Substitutions in a nanobody against UPF0102 protein XU08_C0002G0095

The nanobody covered a patch of the UPF0102 protein XU08_C0002G0095, from Katanobacteria, made up of a helix face, the loop and strand that follow it, and nearby loop segments. This surface offered positive charges, nonpolar side chains and exposed backbone. All structures here were computed models of the complex, and all outcomes were predictions drawn from them, not measurements.

Target sequence: MDIGSYGENLARKFLEKKGFKLIEKNFKTPRWGEIDLVMRDGDTLVFVEVKTRSGSAAMLYGGPLGSINYHKMKSIQRAAQFFISSKNLNQEAARLDAVSIIVPDTGEPEIEHFPSISKL

Starting nanobody: QVQLVESGGGLVQAGGSLRLSCAASGFIFSKYLMGWYRQAPGKQRELVAAIFSDGDTGYADFVKGRFTISRGNAKNTVYLQMNSLSVEDTAVYYCATLIINADTNLLRRYWGQGTQVTVSS

Residues are numbered sequentially along each chain, without an antibody numbering scheme. At the start, the binder's second complementarity-determining loop (CDR2) faced target R31, W32, R78 and Q81. Framework residues Y37 and L47 lay against the target helix, and CDR3 reached from that helix to the strand at target Q91 to A94. Each variant was made from, and compared with, the working design, meaning the best one so far.

1. Under the D56M+L107S variant, interaction with the target was predicted to be about the same. Binder D56 had formed salt bridges with target R31 and R78 and a hydrogen bond with W32, whereas methionine simply rested against W32 and R78. Serine at binder 107 lost leucine's nonpolar contacts with target I84, E92 and A94 but kept the backbone pairing with E92 and added a hydrogen bond there. The new contacts may have offset the losses, and neither substitution was kept.

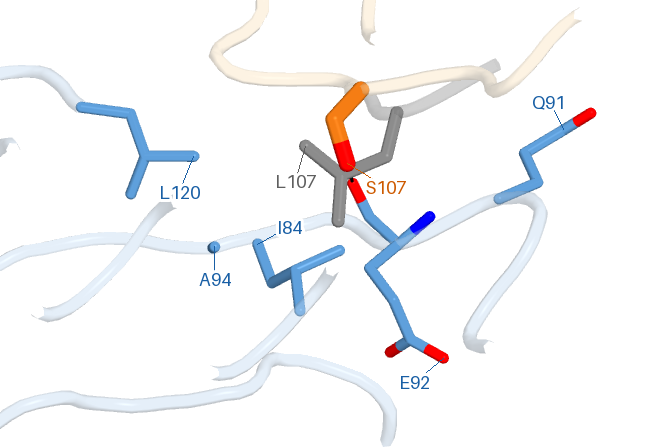
L107S beside target I84, Q91, E92 and A94, with the old side chain gray, the new one orange and target residues blue. The close-ups each come from a single predicted structure, whose polar contacts are dashed; some don't hold up in repeat predictions, and the text doesn't count them.

2. On this prediction, D54Y would make binding weaker. Binder D54 had paired with the positive charge of target R78, and tyrosine replaced it with a bulky, neutral ring. The variant could not be placed reliably on the target, so lost charge pairing was only a plausible explanation.

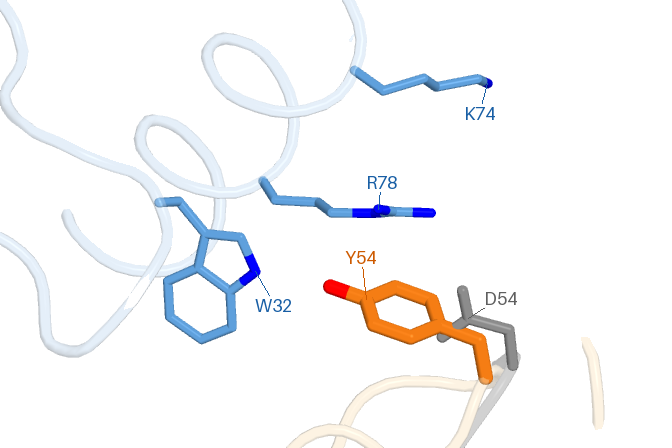
D54Y with target W32, K74 and R78.

3. For L98P, the predicted call was reduced binding. Binder L98, near the base of CDR3, had leaned on target I84. No dependable arrangement emerged for the variant, but proline has a shorter reach and restricts the backbone, so it may have disturbed both that contact and the loop.

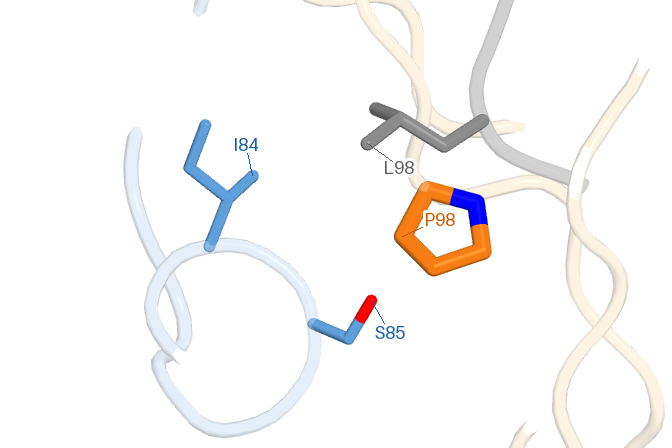
L98P with target I84 and S85.

4. Under R109L, interaction was predicted to be strongly disfavoured. Binder R109 had hydrogen-bonded to the backbone of target I84 and L89 while lying against N90. Free carbonyls at the end of a helix suit arginine's hydrogen-bond donors, which leucine's side chain lacks. That was the likely cost, although the variant's position on the target remained uncertain.

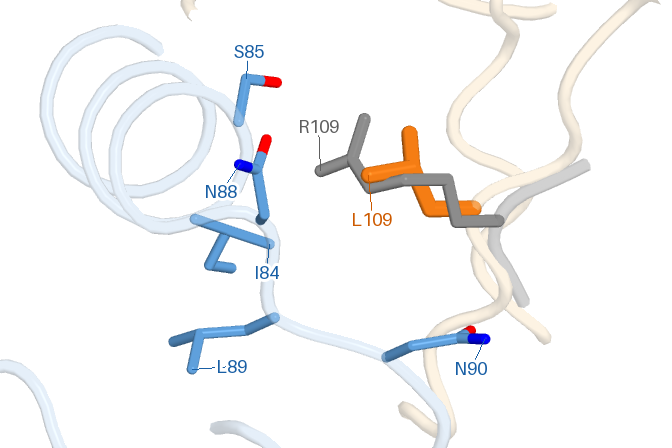
R109L with target I84, S85, N88, L89 and N90.

5. As modelled, I100Y made binding essentially no different. Binder I100 had nestled against target Q81 and L120, while tyrosine only grazed K119. The isoleucine contacts therefore seemed to contribute little, though with nothing gained the working design retained I100.

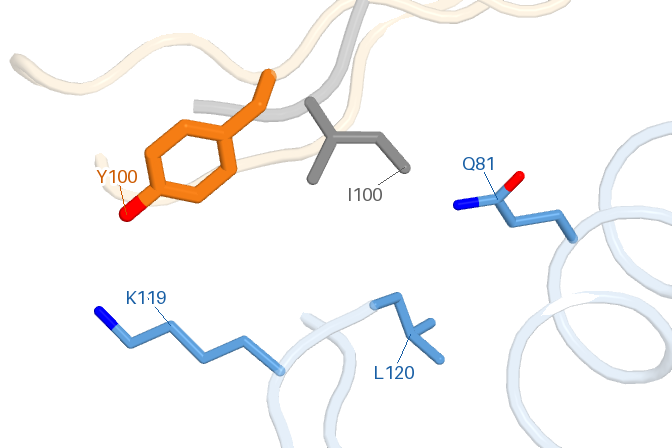
I100Y with target Q81, K119 and L120.

6. Next came D54G+L107K, and the predicted call was greatly reduced binding. Glycine removed the binder carboxylate that had met target R78, and lysine put a charge where leucine had covered target I84 and A94. Either could have been costly, but with both made together and no trustworthy model of the complex, their shares could not be separated.

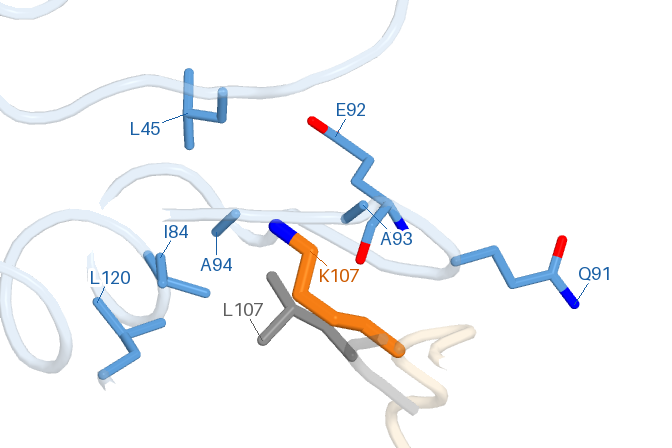
L107K, with the variant laid onto the earlier design's pose, among target I84, Q91, E92, A93 and A94.

7. With F52V, the computed interaction was strongly disfavoured. The ring of binder F52 had lain against target W32, R78 and Q81, spanning a loop and the helix. Valine was probably too small to fill that space, though the variant gave no reliable geometry to confirm this.

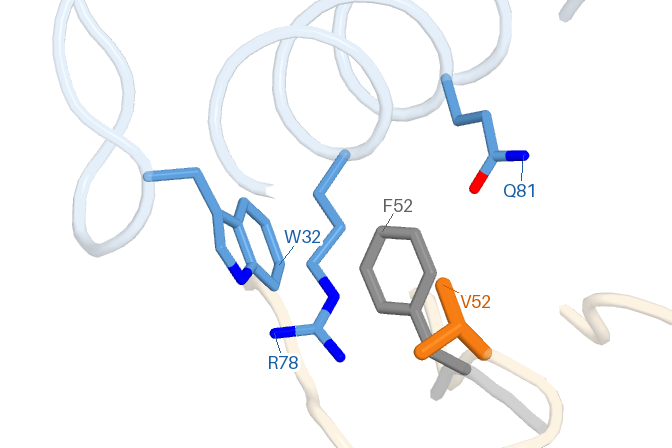
F52V with target W32, R78 and Q81.

8. On this prediction, R108T would leave binding much as it was. Binder R108 had rested on target Q91, and threonine hydrogen-bonded to that residue instead, while binder L106 also came into contact with it. Neither length nor positive charge appeared necessary at position 108. The starting sequence remained the working design.

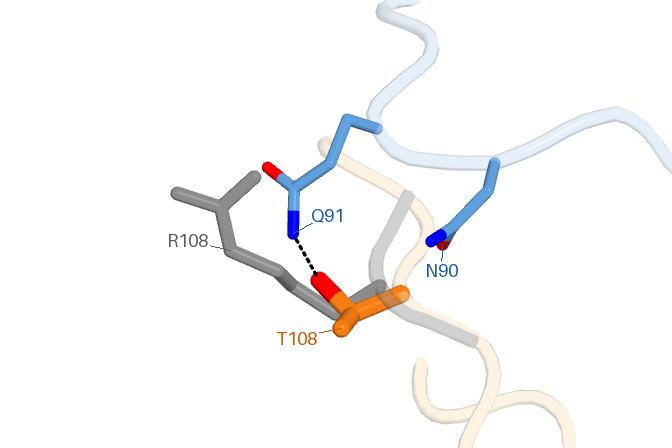
R108T with target N90 and Q91.

9. The predicted call for N105G+L107V was enhanced binding. Binder G105 kept asparagine's backbone pairing with target A94. V107 still touched target I84 and paired with the E92 backbone, but gave up leucine's other contacts. Elsewhere, binder L98 reached target Q81, binder R108 hydrogen-bonded to Q91, and binder R109 bonded to the S85 backbone. Valine's preference for extended backbone and glycine's flexibility may have let CDR3 settle better, but neither could be credited alone. Both entered the working design.

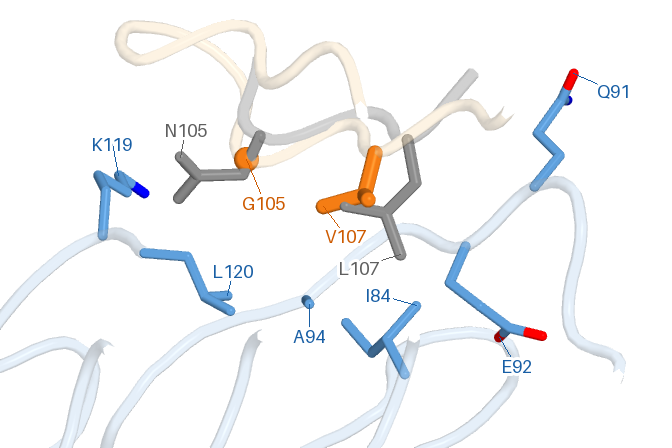
N105G+L107V with target I84, Q91, E92 and A94.

10. Under D56N, interaction was expected to be largely unaffected. Binder D56 had bridged to target R31 and R78 and hydrogen-bonded to W32, while the neutral asparagine merely lay against R78. Binder L106 and R109 gained contacts with target A93 and N90, respectively. As with the earlier methionine, the charge looked dispensable, perhaps because water competes well for surface salt bridges. D56 stayed.

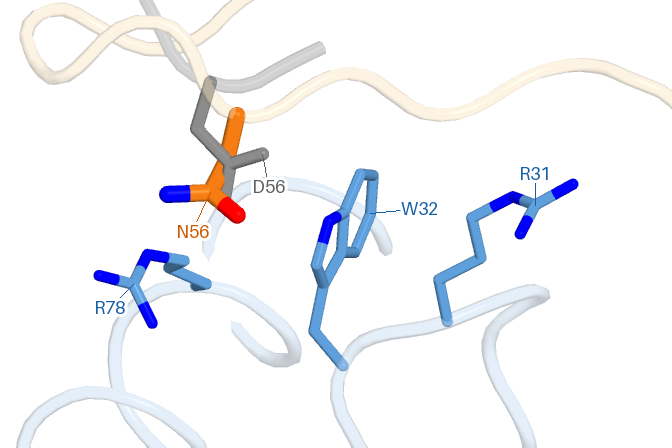
D56N with target R31, W32 and R78.

11. G105H made no appreciable difference to predicted binding. Histidine preserved the backbone pairing with target A94 and added contact with R95. Meanwhile binder V107 shifted from target I84 to A93 and A94, and binder L98 and I100 lost touch with Q81. Asparagine, glycine and histidine had all supported the same backbone bond, suggesting that the side chain was secondary here. G105 was retained.

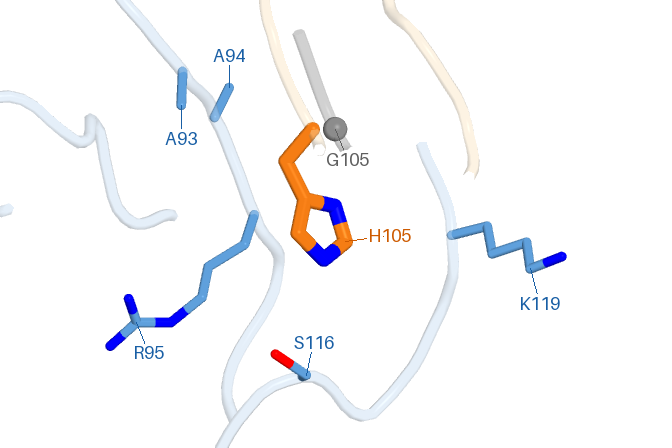
G105H with target A93, A94, R95, S116 and K119.

12. When D54T was examined, the prediction was reduced binding. In the working design, binder D54 formed salt bridges with target K74 and R78, whereas threonine only leaned on R78. Binder D56 also lost its hydrogen bond to target W32, and CDR3 contacts were rearranged. Since a small neutral residue had now fared worse, as had a large one, the negative charge seemed to be what mattered.

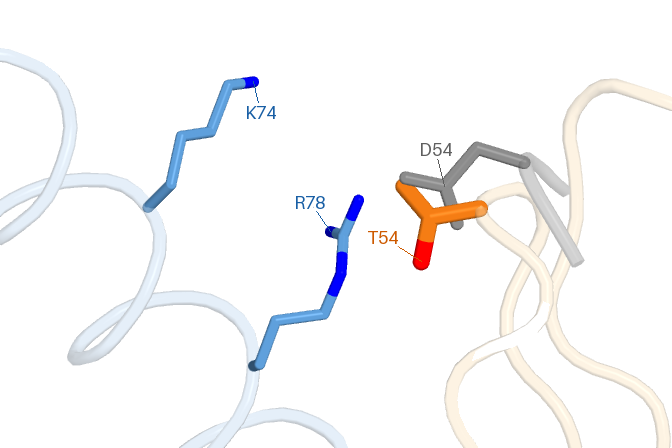
D54T with target K74 and R78.

13. Under L33I, the modelled interaction was about unchanged. Both side chains at this CDR1 position only brushed target Q81 and S85, and binder L98 lost its contact with Q81. A swap between similar nonpolar residues in such light contact apparently mattered little, and L33 stayed.

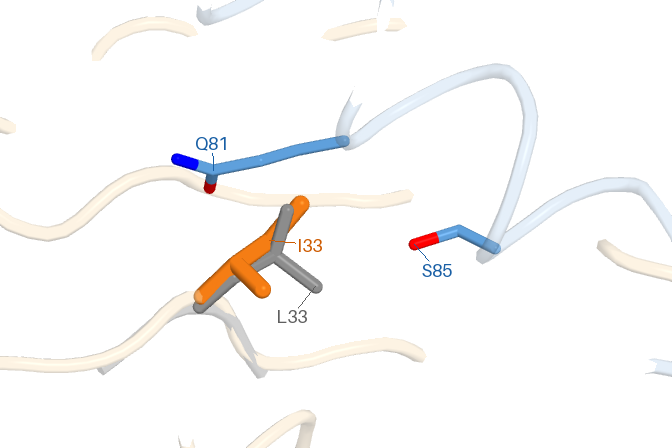
L33I with target Q81 and S85.

14. On this prediction, R108Q would make binding little different. Glutamine kept the binder's hydrogen bond to target Q91 and also lay against it, while binder R109 lost its bond to the target S85 backbone. Like threonine, it suggested that a neutral polar residue served about as well as arginine. It was not carried forward.

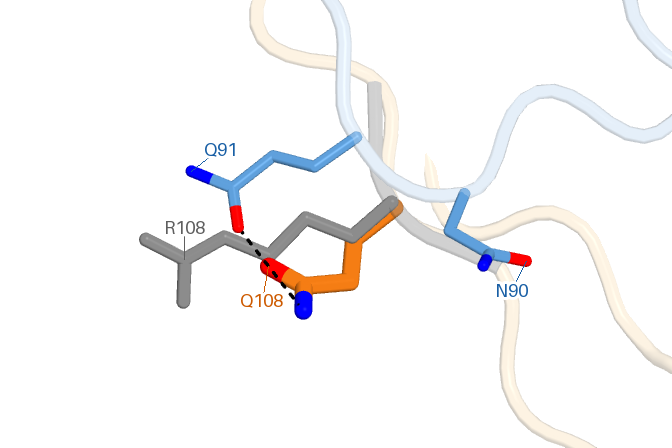
R108Q with target N90 and Q91.

15. For Y59V, the predicted call was no real effect on binding. Tyrosine and valine at this CDR2 position each made only glancing contact with target P30. Unlike binder F52, this ring covered little of the target, which probably explained why it could be spared. The working design kept Y59.

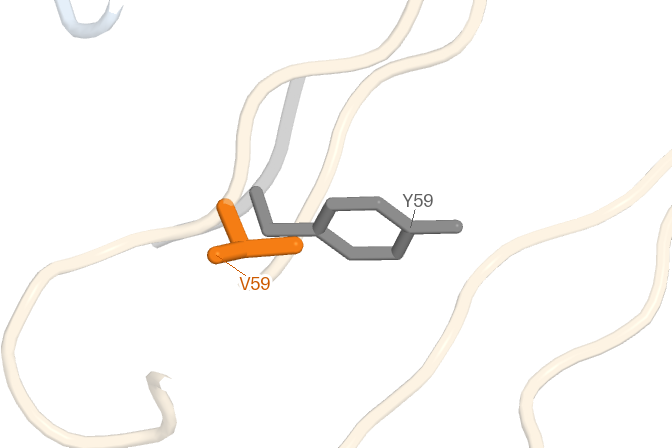
Y59V, with no target residue close enough to be drawn.

16. Under S53G, interaction was predicted to be favoured. Neither serine nor glycine made a lasting contact with the target, so contacts did not explain the gain. The position lay between binder F52 and D54, and glycine may have eased the turn that presented them. The substitution joined the working design.

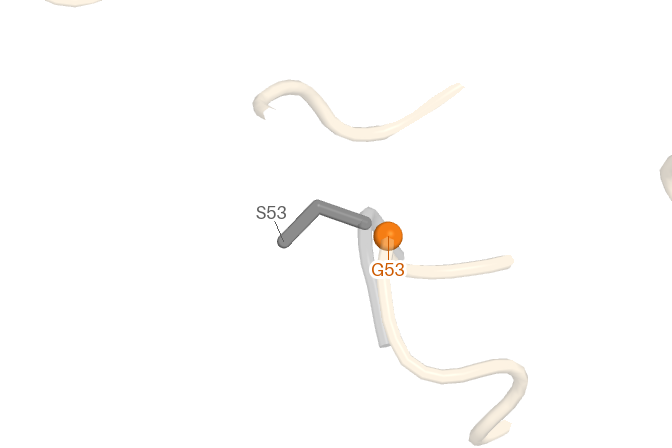
S53G, with no target residue near enough to be shown.

17. On this prediction, T57S would make binding stronger. Both residues hydrogen-bonded to target R31 through the binder's backbone, and the one new contact was elsewhere, between binder L33 and target Q81. Removing a methyl group may have let CDR2 adjust, but the local contacts offered no clear reason. T57S was kept.

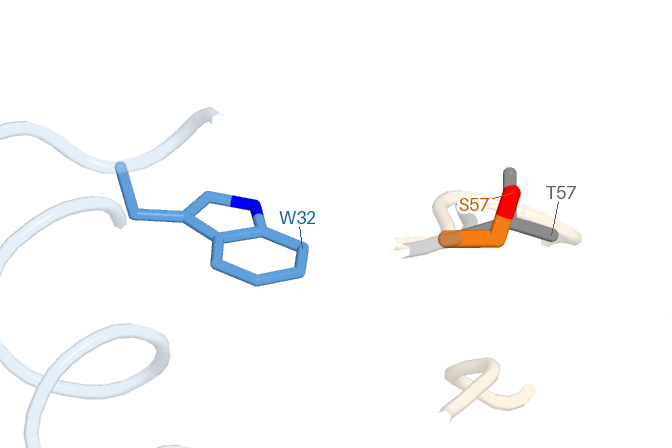
T57S with target W32.

The best design overall carried S53G+T57S+N105G+V107 in its loops, the last arising from L107V. It was predicted to bind far better than the start, and its interface was modelled with confidence.

Final nanobody: QVQLVESGGGLVQAGGSLRLSCAASGFIFSKYLMGWYRQAPGKQRELVAAIFGDGDSGYADFVKGRFTISRGNAKNTVYLQMNSLSVEDTAVYYCATLIINADTGLVRRYWGQGTQVTVSS

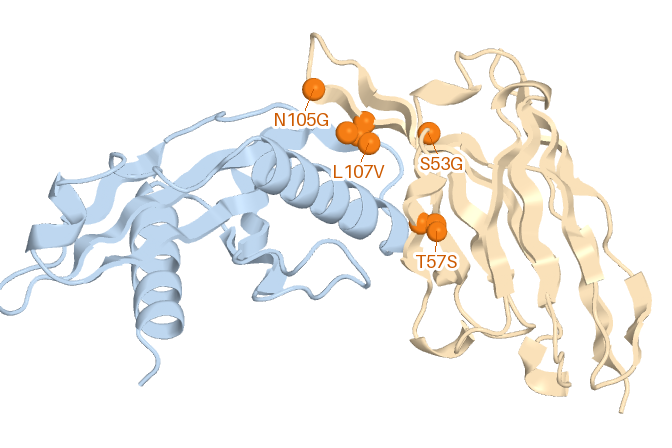
The whole final complex, with the target pale blue, the binder pale orange and side chains that differ from the start as orange spheres.

Against this target, the predictions favoured a binder with a large aromatic side chain at 52 to cover target W32, R78 and Q81, a carboxylate at 54 to meet target R78, and arginine at 109 to bond with the backbone where the target helix ended. They also favoured leucine over proline at binder 98, beside target I84. Binder 105 and 107 paired with the target strand through their backbones, and glycine with valine did well there, although histidine at 105 did about equally. The smaller residues glycine at 53 and serine at 57 were preferred in CDR2. Framework Y37 and L47 contacted the helix in both the starting and final designs but were never varied.

Binder positions 33, 56, 59, 100 and 108 tolerated the replacements tried, even where a salt bridge was lost. The predictions argued against shrinking residue 52, neutralising 54, placing proline at 98 or making 109 nonpolar. Lysine at 107 also called for caution, though it was seen only alongside D54G.